The target was a C-type cytochrome from Alphaproteobacteria.

Target sequence: MPLAERIKLCGACHGEDGNSRTPNIPSLAGQPEFFLVNQLFLFREGVRKVPGMSELTAGLKDDDLVALAKHFAALEAKPSKEAIDPASAKRGAALAEPMRCASCHLPSLTGQEQMPRLAKQRIDYLIHSMTQFRDDARSGADTQMSNVLIGVSDDDIAALAHYASSR

Starting minibinder sequence: SRAERYRKLYRRLFKEKYPEAAEKVKGEISEEDADRMLDALDKGGMKDPQARNLMAHFLNIYKYLRRRD

Computed backbone of the complex, before any changes:
């Protein structure tokens, strides 16, 4: 399958411009290239399992992973269309500072290398993802996010998600 | 193996930007060697903080994959 057709398949769920308008489907635009390569690798190899993603990544060659990652990494990230709750975002900012989110994801929360962009990401996806890390419901080799989120309440996760998405 | 595919992909992607990191993973790495390398990184084994973070990330995934290969 040509690369352009693979990109269209990704865009059917993640948005043609890489900015998702589908609940619980993350935006890919402006993500760090290596983060995208790493996630596609983990999906292809069965380490990370999400219905649809595991099937669509099966059989991709390494060159395909890199080409897809380069494409979406070069797209412009745009704000999520979800409504930001300003009180939640303010509370989330206060939580994020002592948790040191910016030390890995950068002060702008735009991410780098293996650490994803959190800024402008969908709120519902951020909540789902942080909940999975906290509850150790996402198998994989990297437990650093799981450790950061130990003991963080559902309300605090929601506040963090509103804060990060608002950036 | 999945671990070896990951090692080769990591090396390919970072050979130019982080040559010191890429050099340290040019060959197969036993779990024991990976543990030693992680310990050395905690003790400041590489100057570049981003290269250290990338290497630690790589070693943790590589070990996970080796145990399941």
């Amino acid at each position: 399958m040509p690369l352009a057709e693979r990109i269209k398949l990704c865009g059917a769920c993640h948005g043609e411009d890489g900015n998702s308008r589908t609940p619980n489907i993350p935006s890919l635009a402006g993500q760090p290239e290596f983060f995208l390569v790493n996630q596609l690798f983990l999906f292809r190899e069965g380490v990370r399992k999400v219905p649809g993603m595991s099937e669509l990544t099966a059989g991709l060659k390494d060159d395909d992973l890199v080409a897809l990652a380069k494409h979406f990494a070069a797209l412009e990230a745009k704000p999520s269309k979800e409504a930001i709750d300003p009180a939640s975002a303010k509370r989330g900012a206060a939580l994020a500072e002592p948790m040191r989110c910016a030390s890995c994801h950068l002060p702008s929360l735009t991410g780098q290398e293996q650490m994803p962009r959190l800024a402008k990401q969908r709120i519902d996806y951020l909540i789902h993802s942080m909940t999975q890390f906290r509850d150790d419901a996402r198998s994989g080799a990297d437990t650093q996010m799981s450790n950061v989120l130990i003991g963080v309440s559902d309300d605090d996760i929601a506040a963090l998600a509103h804060y990060a998405s608002s950036r | 193996s999945r671990a070896e595919r990951y090692r080769k992909l990591y090396r390919r992607l970072f050979k130019e930007k982080y040559p010191e990191a890429a050099e340290k993973v040019k060959g197969e790495i036993s779990e024991e060697d990976a543990d030693r390398m992680l310990d050395a990184l905690d003790k400041g084994g590489m100057k570049d903080p981003q290269a250290r973070n990338l290497m630690a990330h790589f070693l943790n995934i590589y070990k996970y994959l080796r145990r399941r290969d």

All structures, and all gains, losses and neutral effects described here, were computational estimates rather than measurements.

The first design introduced Y10W in binder helix 1, which was predicted to boost binding. Y10 had only grazed target F34, whereas W10 packed against it, probably because the larger ring system reached further. Elsewhere, binder L54 gained contact with target Q114, while binder R2 lost its hydrogen bond to the target E45 backbone, and binder Q50 and H57 lost their packing against target E113 and F34, respectively. The Y10W design became the incumbent, the best so far and the base for further mutations.

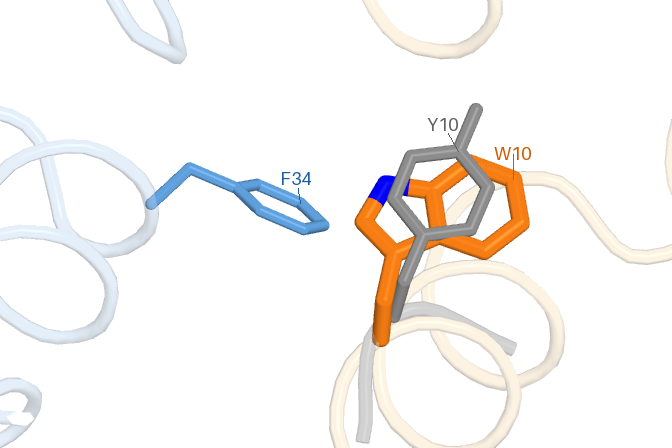
Y10W beside target F34, with the old side chain in gray, the new one in orange and the target in blue. These views use one predicted model apiece and draw its polar contacts as dashes; the discussion ignores those that don't recur across predictions.

The R5M design was set against the incumbent, and its computed binding was inferior. In helix 1, binder R5 had rested on target F41 and formed a salt bridge with target E45, although it lay near the like charge of target R44. Methionine kept only the packing. Losing the salt bridge seemed to outweigh both the relief from repulsion and the return of binder R2's hydrogen bond.

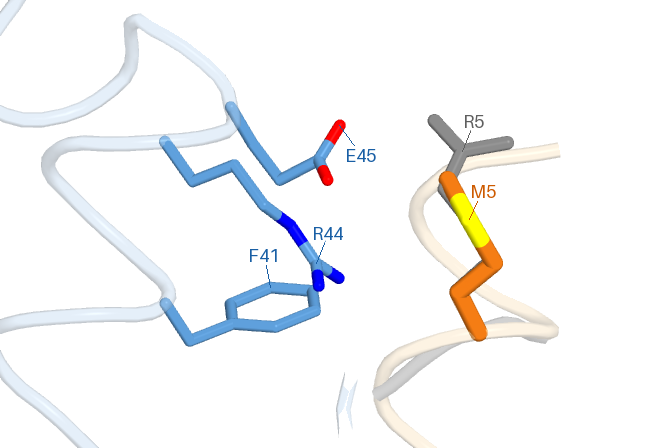
R5M with target F41, R44 and E45.

With E20D in helix 2, the incumbent was matched in predicted binding. Neither glutamate nor the shorter aspartate made lasting contact with the target, and the charge was unchanged. The mutation was not kept.

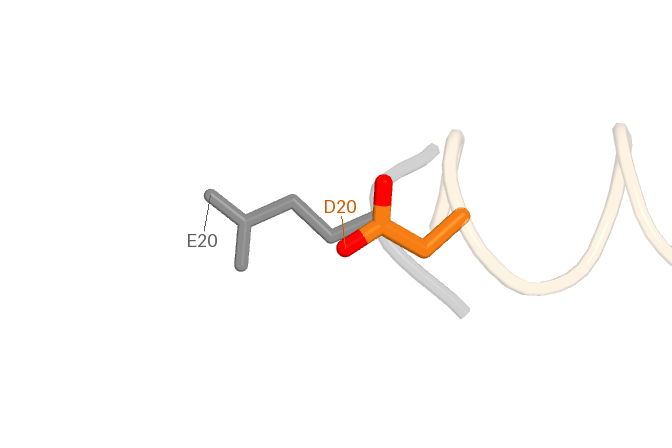
E20D, with the old binder overlaid on the new pose and no target residue near enough to draw.

H57R, in helix 4, weakened the modelled interaction. Binder H57 had hydrogen-bonded to target N38 and packed against target Q114, and arginine retained only the packing. The compact histidine ring probably placed a polar atom where N38 could use it, which the long arginine did not reproduce. H57 stayed.

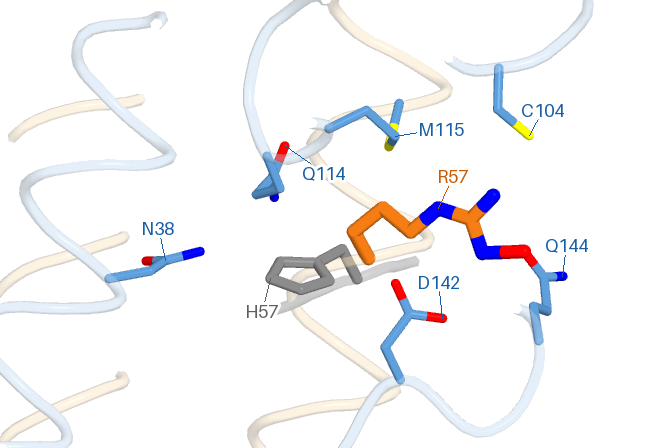
H57R with target N38, C104, Q114, M115, D142 and Q144.

When L54Y was applied in helix 4, predicted binding fell sharply. Binder L54 had nestled against target F34, E113 and Q114, and tyrosine lost the Q114 contact. A rigid, hydroxyl-tipped ring may have been too long for a space that suited leucine, and the mutation was dropped.

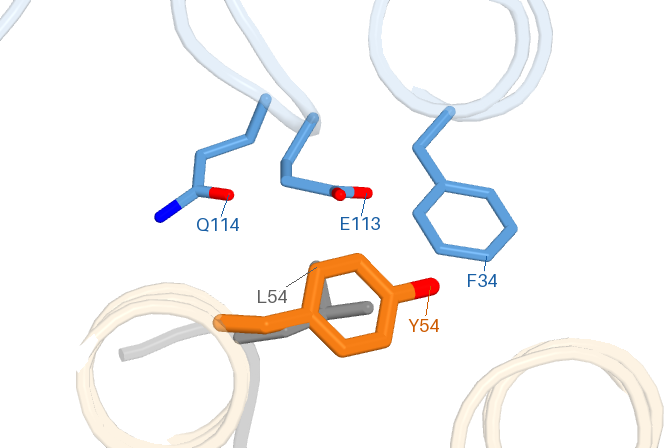
L54Y with target F34, E113 and Q114.

K47E, in a binder loop, appeared neutral in the predictions. Neither lysine nor glutamate engaged the target consistently, which probably explained why the charge reversal was tolerated. Binder Q50 gained packing against target Q112 without evident benefit, and the incumbent stood.

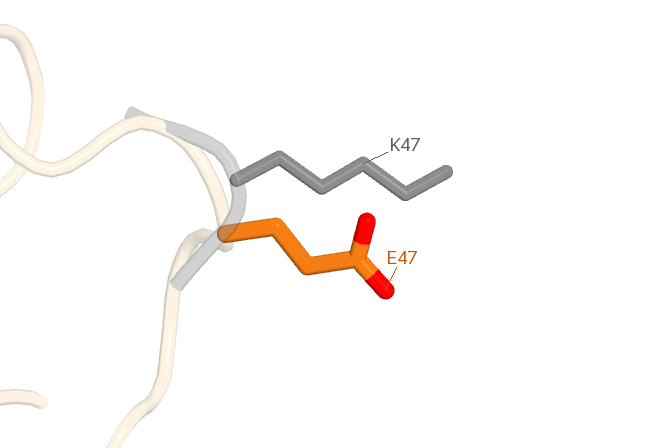
K47E, with the old binder superimposed on the new pose and no target residue within drawing range.

Compared with the incumbent, the R5W design had far inferior predicted binding. It could not be placed on the target with confidence, so its contacts were unknown. Tryptophan could not have replaced the salt bridge to target E45, and its bulk may also have fitted poorly beside target F41. It was discarded.

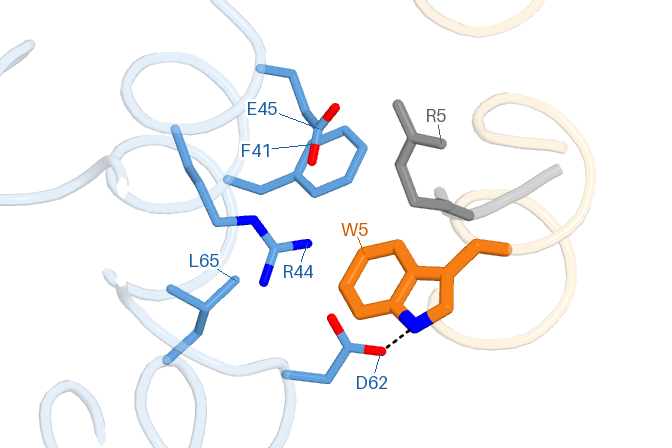
R5W with target F41, R44, E45, D62 and L65.

With R5K, the design was expected to bind about as well as the incumbent. Lysine preserved the packing on target F41 and the salt bridge to target E45, still close to target R44, and binder R2 regained its hydrogen bond to the E45 backbone. This suggested that a positive charge on a long, flexible side chain mattered more than arginine itself. The incumbent kept R5.

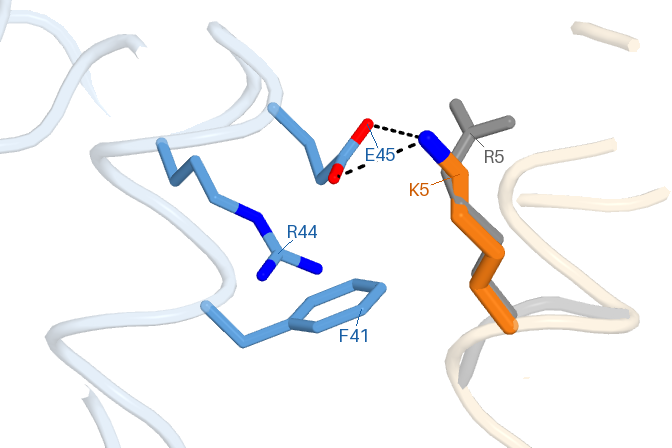
R5K with target F41, R44 and E45.

L13P greatly weakened the predicted interaction. Binder L13 had packed from helix 1 against the hydrophobic target residues F34, V37 and V66, while the proline design yielded no reliable binding arrangement. Proline lacks the backbone amide hydrogen that a helix uses, so it may have distorted helix 1 as well as removing leucine's packing. L13 was retained.

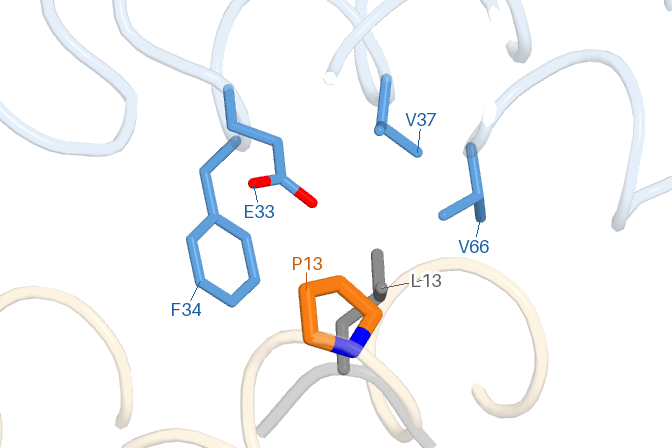
L13P laid onto the earlier design's pose, with target E33, F34, V37 and V66.

When Y64W was made in helix 4, modelled binding remained about the same. Binder Y64 had lain against target V47, G140 and A141, and tryptophan kept V47 and A141 but not G140. This patch of target loops seemed to accept either aromatic side chain, and the mutation was not adopted.

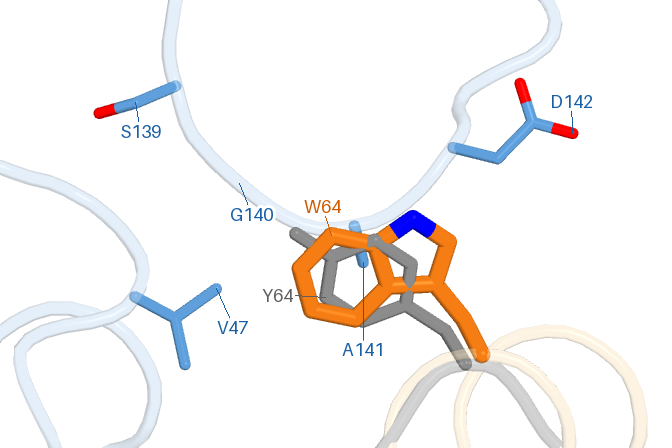
Y64W with target V47, S139, G140, A141 and D142.

L54F was predicted to compromise binding. Like leucine, phenylalanine touched target F34, E113 and Q114, and the design even gained hydrogen bonds from binder R2 to the target E45 backbone and from binder N53 to target Q144. The contacts therefore did not explain the loss, although together with L54Y it suggested that aromatic rings fitted this site less well. Leucine stayed.

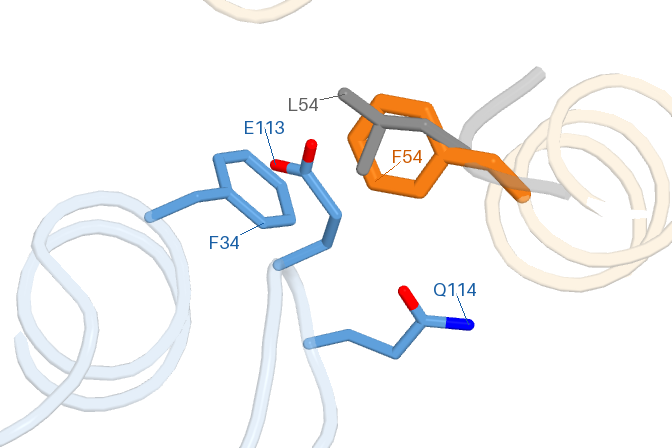
L54F with target F34, E113 and Q114.

The A56K design was weighed against the incumbent, and its computed binding was far superior. Neither alanine nor lysine at this helix 4 position held a steady contact with the target. Binder R2 regained its hydrogen bond to the target E45 backbone, but that had also happened in neutral and poorer designs, so the contacts left the gain unexplained. Longer-range electrostatics or an effect on the binder's own fold may have contributed. This design, carrying Y10W/A56K, became the incumbent.

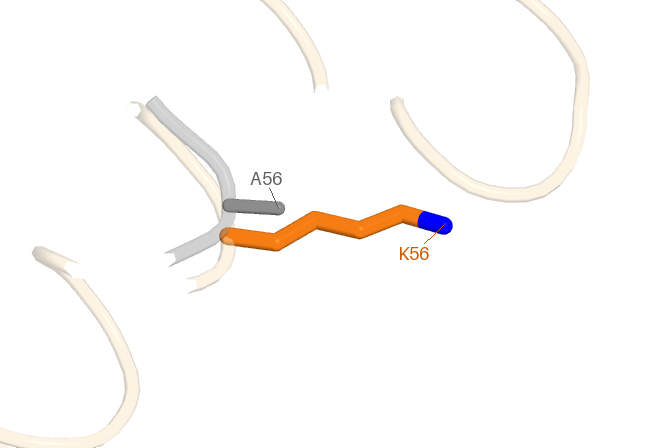
A56K, with no target residue close enough to be drawn.

With F14I in helix 1, the new incumbent remained the better predicted binder. Both side chains packed against target F34, but binder W10 lost contact with target N38, and binder Y18 lost its packing against target F34 and E113. The phenylalanine ring may have supported these aromatic neighbours in a way that the smaller, branched isoleucine could not.

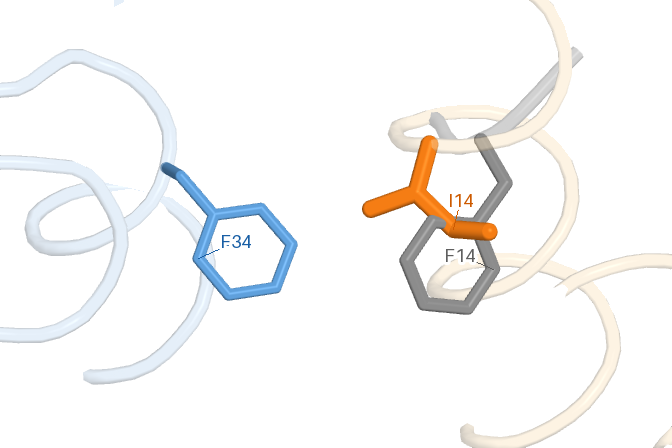
F14I with target F34.

A34V, in binder helix 3, severely weakened the modelled interaction. Neither residue made persistent contact with the target, yet binder F14 and Y18 came away from target F34, and binder W10 from target N38. Binder L13 gained contact with target V66. Valine is bulkier than alanine and less suited to helices, so it may have disturbed the fold behind the interface. The mutation was rejected.

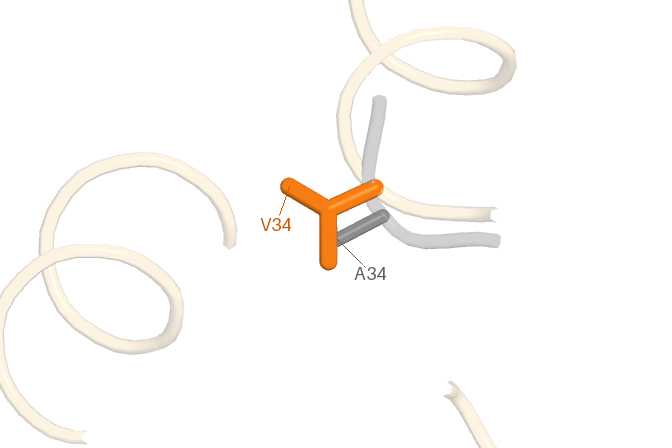
Binder mutation A34V, with no target residue near enough to show.

When Y6M was applied in helix 1, predicted binding was essentially unchanged. Methionine kept tyrosine's packing against target F41 but gave up its hydrogen bond to target N38, and binder R5 lost contact with F41. Hydrophobic cover of F41 seemed sufficient at this position, but the incumbent kept Y6.

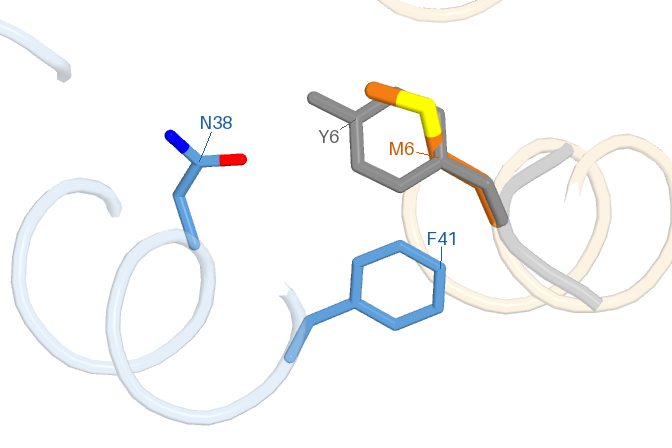
Y6M with target N38 and F41.

R5F appeared to compromise binding heavily in the predictions, and no dependable model of the complex emerged. Like tryptophan, phenylalanine offered a rigid, uncharged ring where arginine had paired with target E45. Both fared worse than methionine, suggesting a cost of shape on top of the lost charge. R5 remained.

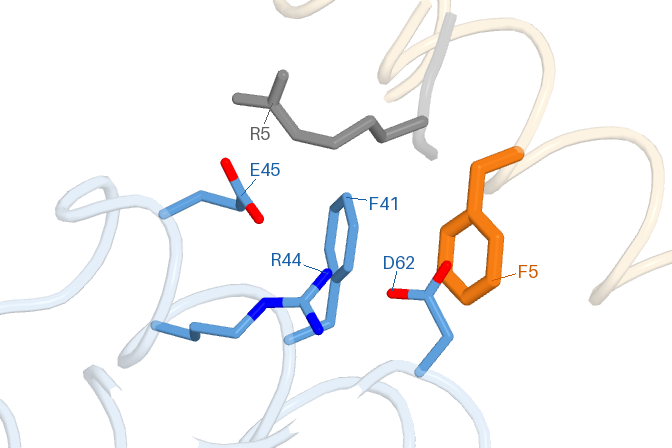
R5F with target F41, R44, E45 and D62.

The best design overall was Y10W/A56K, which had a confidently modelled interface and was predicted to bind far better than the starting minibinder.

Final sequence: SRAERYRKLWRRLFKEKYPEAAEKVKGEISEEDADRMLDALDKGGMKDPQARNLMKHFLNIYKYLRRRD

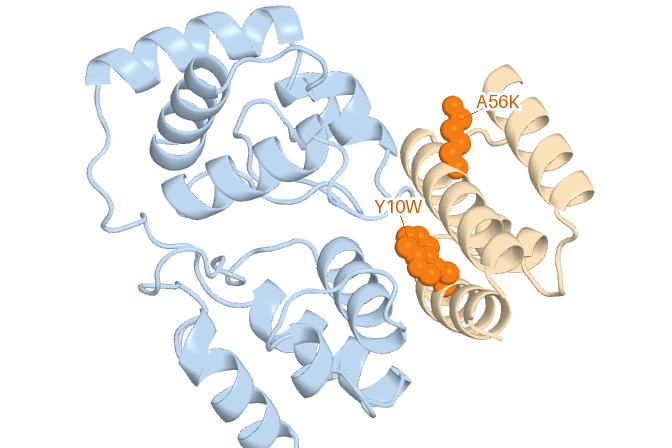
The whole final complex, with the target in pale blue, the binder in pale orange and the Y10W/A56K side chains as orange spheres.

Taken together, the predictions favored a binder that covered target F34, V37 and F41 with hydrophobic side chains, mainly from helices 1 and 4. Around target F34, that meant tryptophan at binder position 10, leucine at 13 and 54, and phenylalanine at 14, with binder Y18 alongside. They also favored arginine or lysine at binder position 5 to pair with target E45, histidine at 57 to hydrogen-bond with target N38, and lysine at 56 for reasons the contacts did not reveal. Salt bridges from binder R12 and K17 to target D63 and E113, respectively, were present but untested.

Binder position 6 tolerated methionine and 64 tolerated tryptophan, while the mutations at 20 and 47 made little difference. The predictions argued against uncharged residues at binder position 5, especially aromatic ones, and against aromatic rings at 54, arginine at 57, isoleucine at 14, proline at 13 and valine at 34, even though that last position lay off the interface.